Student: A glutamate stands out on a helix at this site of a bacterial DUF4258 domain-containing protein. The target sequence is: MISTKEVREAIEYGKIIKDYPDDKYGPSCLIYGKTTHGRPIHIHCSYPTRPLIKIITVYEPDPALWINFEIRR

The starting nanobody is: QVQLQESGGGLVQAGGSLRLSCAASGSTISTYIVGWYRQAPGKQRELVAVIFIGLTFYADSVKGRFTISRDNAKNTVYLQMDSLRPEDTAVYYCNARNMRDPSLNYWGQGTQVTVSS

Here is the predicted structure of the unmutated complex.
Amino acid sequence: MISTKEVREAIEYGKIIKDYPDDKYGPSCLIYGKTTHGRPIHIHCSYPTRPLIKIITVYEPDPALWINFEIRR
Amino acid sequence: QVQLQESGGGLVQAGGSLRLSCAASGSTISTYIVGWYRQAPGKQRELVAVIFIGLTFYADSVKGRFTISRDNAKNTVYLQMDSLRPEDTAVYYCNARNMRDPSLNYWGQGTQVTVSS
């Protein structure tokens, strides 16, 4: 549904909007970015201090849950 | 104030290899998103590779041939370029951008890579 190209675009021009230092997956963050066609994408990824960083999930943010795709209601 | 200095460019025969370095001074860029971009004469600048902590992405045209990596102890990001082709000829630029503060966005001056047949 969300392509690898879209994920790259969202990361390339995106920003971290939330940190989850105590996430069950280890420390993680939420990245918000838009594709070149304006599609808003959230990327939840871990950034542990040592092994592989992982993309946990990628989704299009629900505007009912997010103000301007950045601030949780 | 971050200053980025690219190095490692030069002339190489097709099929050869080069390793580009992007050394940062002024502040640590270990948590920045760092990218290599290239611009050939008469063309738009294009993304080559990006690294954010341990996540890496590559343009389709270089996937499998180029490798981006990071050495945080040296505050340096590398682009290993193997199996070079004449179409890889360009000026290569390093970009470092803070994922939490968009005003912290820095470019190097570029390094020329020329691949002869």

How does the binder meet that glutamate?

Tutor: All structures and outcomes here are computed predictions, with nothing measured. The target's Glu12 takes a hydrogen bond from binder Tyr37, while binder Ile33 and Leu47 rest against it. The binder's CDR2 and CDR3 loops cover neighbouring surface. Each round is compared with the incumbent, the best design so far.

Student: What does F52R do in the first round?

Tutor: It is predicted to impair binding severely. Binder Phe52, in CDR2, lies against target Ile16 and Ile31, whereas the arginine variant has no reliable pose. A charge probably suits these hydrophobic side chains poorly.

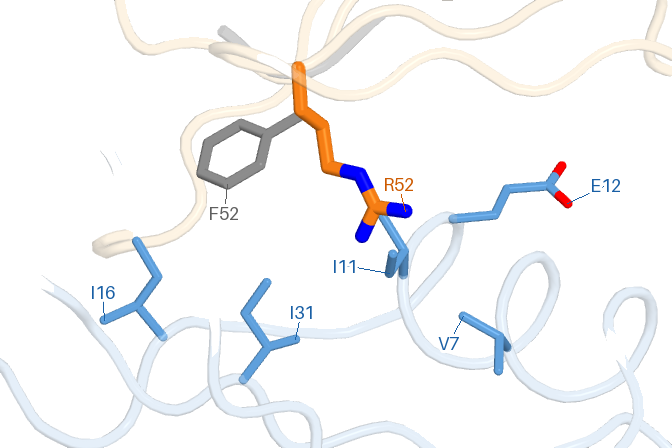
F52R overlaid on the earlier pose near target Ile16 and Ile31, with the old side chain gray, the new orange and target residues blue. Each close-up shows one of several predicted models, with close polar atoms joined by dashes; only those that persist from model to model count as bonds in the text.

Student: And M99E?

Tutor: This too is predicted to impair binding greatly. In CDR3, binder Met99 covers target Gly14, Lys15, Ile16 and Ile31, and its backbone hydrogen-bonds to that of Ile16. The variant cannot be placed confidently, perhaps because burying glutamate's charge is costly.

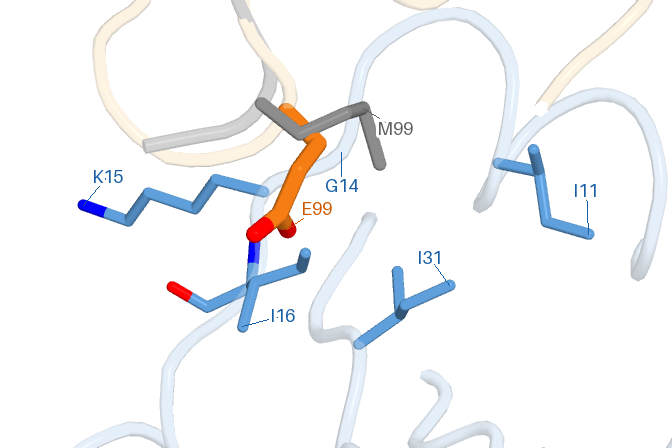
M99E on the earlier pose, beside target Lys15, Ile16 and Ile31.

Student: What about M99A with R100W?

Tutor: The pair is predicted to impair binding. Alanine removes most of the methionine side chain, and tryptophan cannot reproduce binder Arg100's salt bridge to target Asp19. The new pose is uncertain, and either substitution could be responsible.

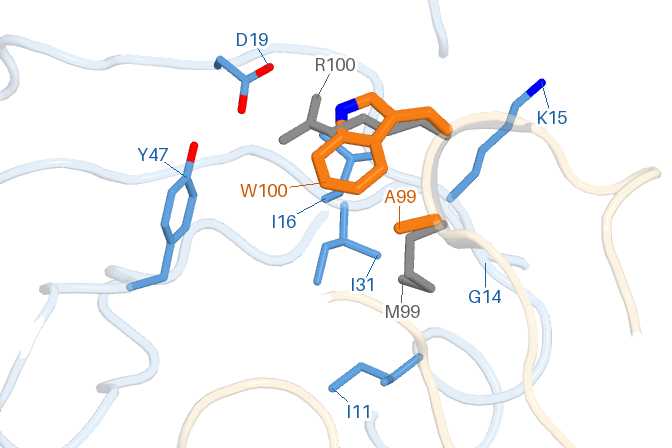
M99A and R100W on the earlier pose, near target Ile16, Asp19 and Ile31.

Student: How do F57Y and R97P fare?

Tutor: They are predicted to impair binding sharply. Binder Phe57 leans on the target helix at Val7, Arg8 and Ile11, while binder Arg97 hydrogen-bonds to the backbone of target Ile11, Glu12 and Gly14. Proline cannot donate those bonds, and tyrosine brings a hydroxyl to a largely nonpolar contact. Either might explain why no dependable pose emerges.

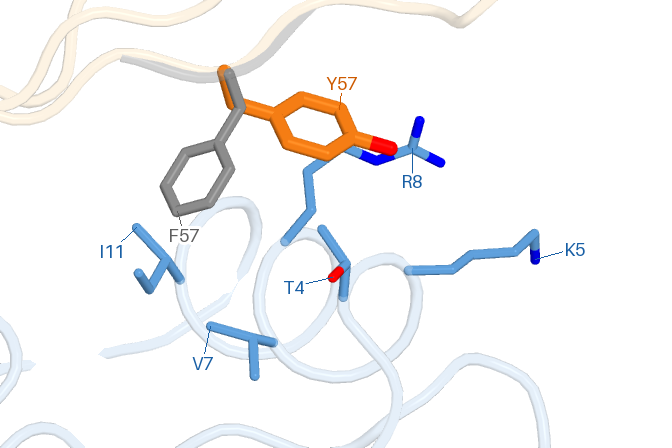
F57Y on the earlier pose, by target Val7, Arg8 and Ile11.

Student: What happens with I53T and R100F?

Tutor: Predicted binding is about unchanged, though the pose differs. Binder Ile53 touches target Tyr47; threonine instead meets target Ile11 and hydrogen-bonds to the Gly14 backbone. Binder position 100 leaves target Ile16 and Asp19 for Val7, Arg8, Ile11 and Ile55. New packing may offset the lost salt bridge, but the starting design remains the incumbent.

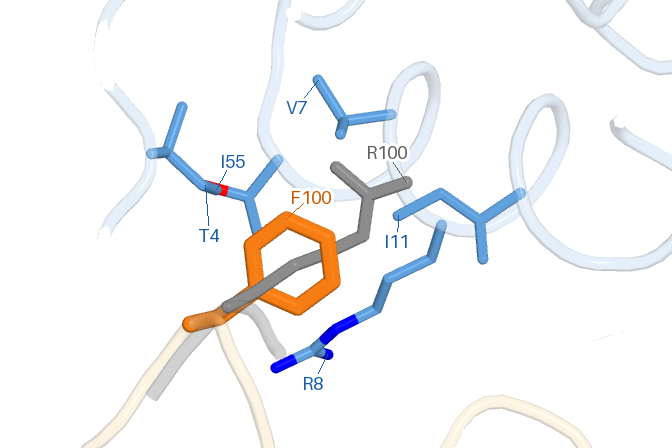
R100F with the old binder overlaid on the new pose, near target Val7, Ile11 and Ile55.

Student: And F52I with Y58M?

Tutor: Together they are predicted to impair binding badly. Isoleucine replaces the ring against target Ile16 and Ile31, while binder Tyr58 only grazes target Arg8. Losing the ring is a plausible cause, but paired substitutions and an unresolved pose leave that open.

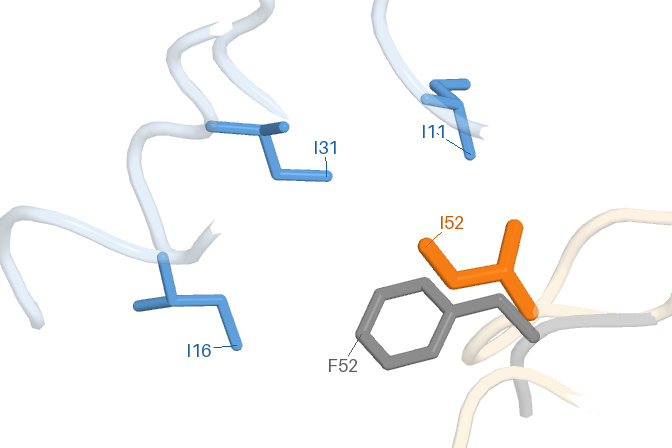
F52I on the earlier pose, among target Ile11, Ile16 and Ile31.

Student: What does V50L do?

Tutor: It is predicted to improve binding. Binder Val50, in CDR2, has no consistent target contact, but leucine reaches target Glu12, which binder Leu47 stops touching. The extra carbon probably fills space beside the helix. This variant becomes the incumbent.

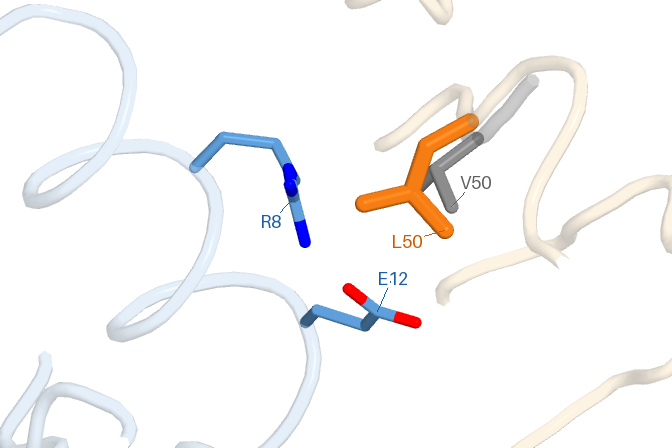
V50L beside target Arg8 and Glu12.

Student: What about F52L on that design?

Tutor: Leucine is predicted to impair binding. Binder Phe52 now rests on target Ile31 and Tyr47, whereas leucine merely brushes target Ile11, Ile31 and Ile53. Binder Thr31 and Ile53 also lose target Tyr47. Hydrophobicity alone seems insufficient here.

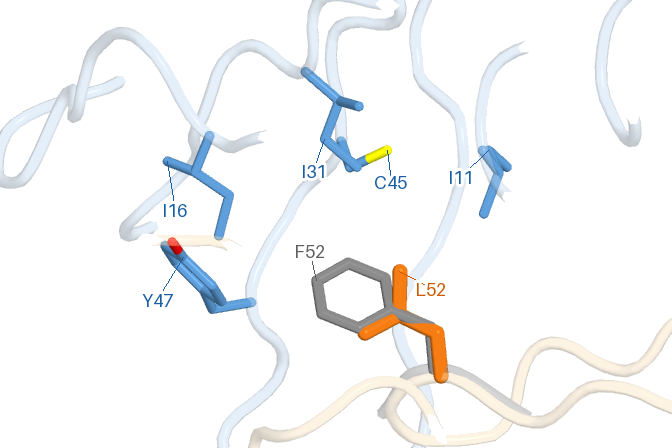
F52L near target Ile11, Ile31 and Tyr47.

Student: And F52R in this background?

Tutor: Again it is predicted to impair binding severely. With the ring against target Ile31 and Tyr47 removed, no convincing pose appears. Binder Leu50 apparently does not make the charge acceptable.

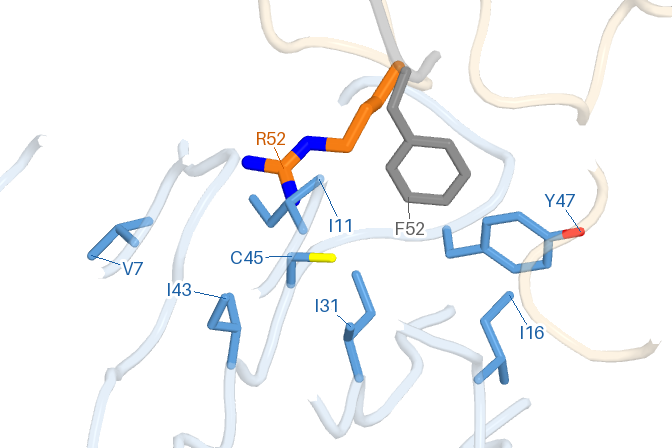
F52R on the earlier pose, near target Ile16, Ile31 and Tyr47.

Student: How about I53S with R100S?

Tutor: The serines are predicted to impair binding greatly. Binder Ser53 trades packing on target Tyr47 for contacts that include hydrogen bonds to the backbone of target Pro48, Arg50 and Ile53. Binder Ser100 loses the salt bridge to target Asp19 and scarcely reaches Ile16. Binder Thr31 and Phe52 also leave target Tyr47. The new bonds may not repay these losses, since polar groups must shed water to form them.

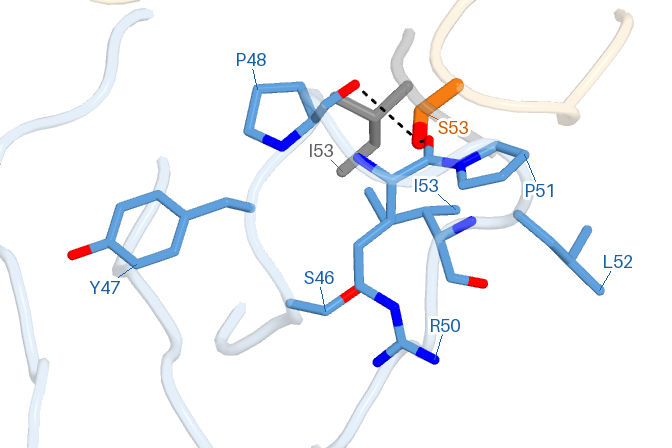
I53S beside target Tyr47, Pro48, Arg50 and Ile53.

Student: What comes of L50N and L55A?

Tutor: This combination is predicted to impair binding. Binder Asn50 keeps only a faint contact with target Glu12, and binder position 55 shifts from target Lys54 and Ile55 to Ile53. The binder gains contacts with target Pro51 but loses some with Tyr47. Reduced hydrophobic surface at either position could be the cause.

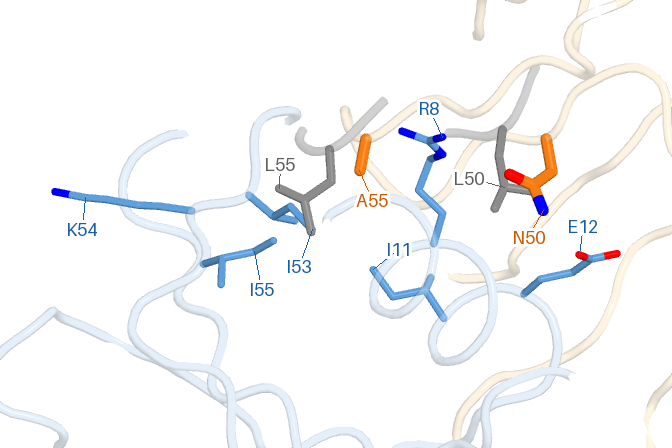
L50N and L55A with target Glu12, Ile53, Lys54 and Ile55.

Student: And F52K with G54F?

Tutor: These are predicted to impair binding heavily. Lysine replaces the ring on target Ile31 and Tyr47, and phenylalanine adds bulk where binder Gly54 skims target Lys54. The variant has no trustworthy pose. The arginine results make the charge suspect, so this says little about position 54.

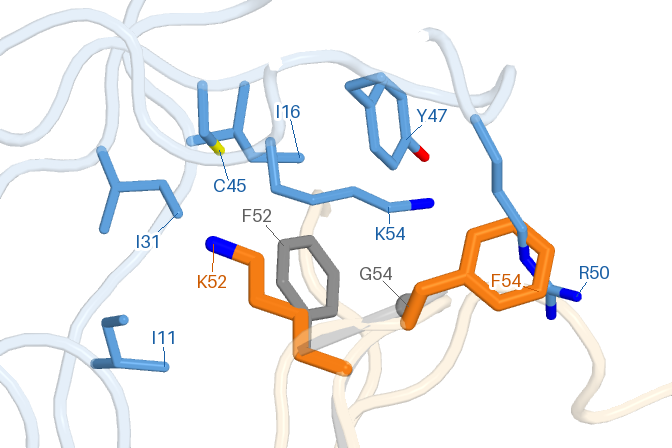
F52K and G54F on the earlier pose, near target Ile31, Tyr47 and Lys54.

Student: What about F52Y and R100E?

Tutor: They are also predicted to impair binding greatly. Tyrosine adds a hydroxyl to the ring beside target Ile31, and glutamate reverses the charge that pairs with target Asp19. Hydroxyl burial or repulsion could explain it, but the new contacts are uncertain.

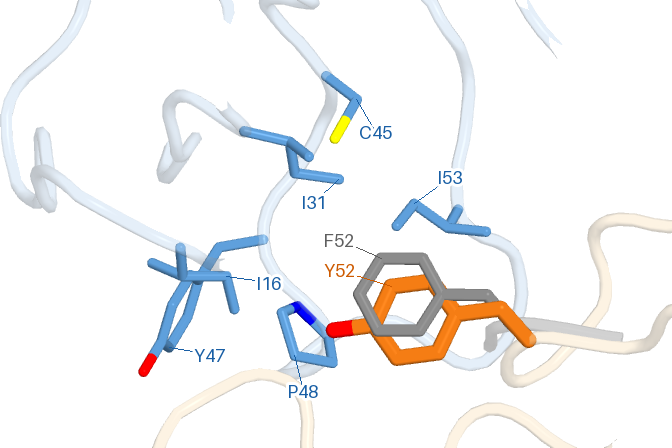
F52Y with target Ile16, Ile31 and Tyr47.

Student: How do I33A and I53L fare?

Tutor: The pair is predicted to improve binding. In CDR1, binder Ala33 gives up packing on target Ile11 and Glu12, only grazing the former. Binder Leu53 keeps target Tyr47 and adds Pro48. Binder Leu50 and Phe52 gain target Ile11, and binder Leu47 regains Glu12, although binder Thr31 and Phe52 lose Tyr47. The surfaces may settle together better, but neither substitution can be credited alone. Both join Leu50 in the incumbent.

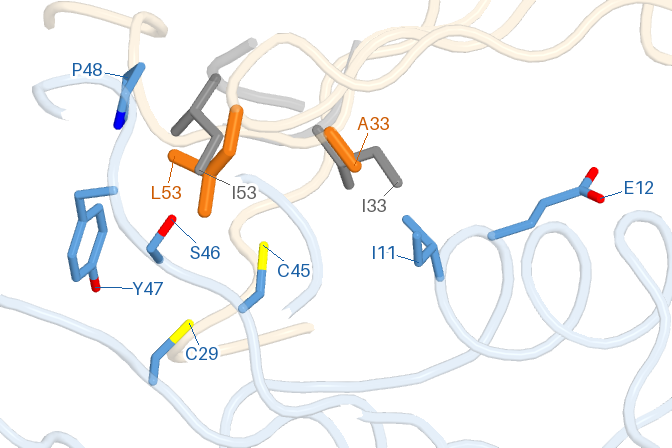
I33A and I53L with target Ile11, Glu12, Tyr47 and Pro48.

Student: And L53I with R97G?

Tutor: That is predicted to impair binding strongly. It removes the leucine on target Tyr47 and Pro48, along with the arginine that bonds to the target backbone and lies on Tyr13. No pose is well supported. Since isoleucine is tolerated in earlier designs, losing binder Arg97 seems the likelier cause.

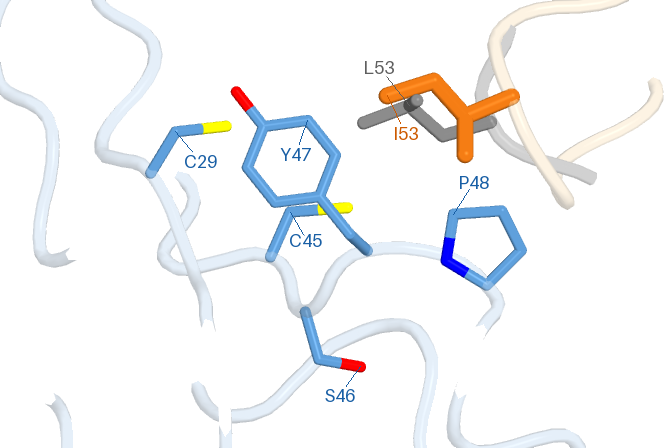
L53I on the earlier pose, beside target Tyr47 and Pro48.

Student: What does G54Y do?

Tutor: It is predicted to improve binding. Binder Gly54 offers just a backbone hydrogen bond to target Lys54. Tyrosine hydrogen-bonds to the side chain and backbone of target Ser46 and nestles against Ser46, Pro48, Leu52, Lys54 and Ile56. Binder Leu55 moves from target Lys54 and Ile55 to Ile56. A ring with a polar tip probably suits this mixed surface, and the substitution is kept.

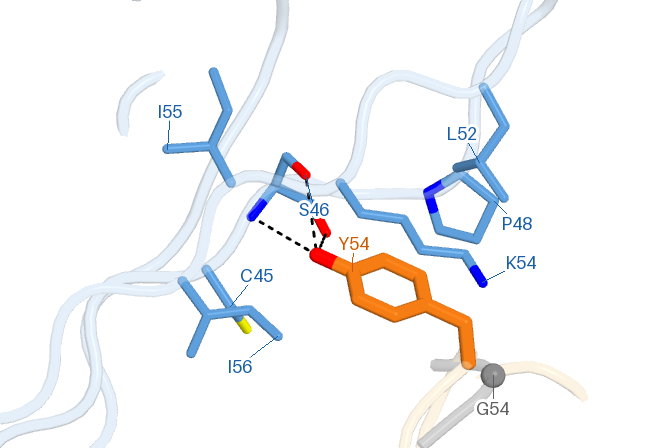
G54Y among target Ser46, Pro48, Leu52, Lys54 and Ile56.

Student: Which design is best overall?

Tutor: The one combining I33A, V50L, I53L and G54Y, which together are predicted to improve binding greatly over the start, with a confidently modelled interface. Its sequence is: QVQLQESGGGLVQAGGSLRLSCAASGSTISTYAVGWYRQAPGKQRELVALIFLYLTFYADSVKGRFTISRDNAKNTVYLQMDSLRPEDTAVYYCNARNMRDPSLNYWGQGTQVTVSS

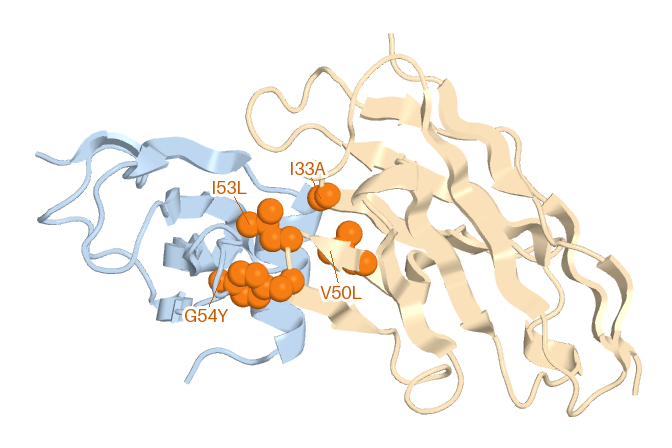
The final complex, with the target pale blue, the binder pale orange and the substituted side chains as orange spheres.

Student: So what does this target want from a binder?

Tutor: The predictions favor a largely hydrophobic CDR2: Leu50 and Phe57 against the target helix, Phe52 on target Ile11 and Ile31, Leu53 on target Tyr47 and Pro48, and Leu55 on target Ile56, with Tyr54 bonding to target Ser46. A small residue fits at binder position 33, at least alongside Leu53.

The favored design also keeps binder Tyr37 bonded to target Glu12, binder Arg97 on the target backbone, binder Met99 over target Ile16 and binder Arg100 paired with target Asp19. Support for these varies, since Tyr37 is never substituted and the arginines change only in pairs.

The predictions argue against charge at binder position 52, glutamate at 99, and even leucine in place of Phe52. Paired substitutions also caution against removing Arg97 or trading hydrophobic packing for small polar side chains, even when new hydrogen bonds appear.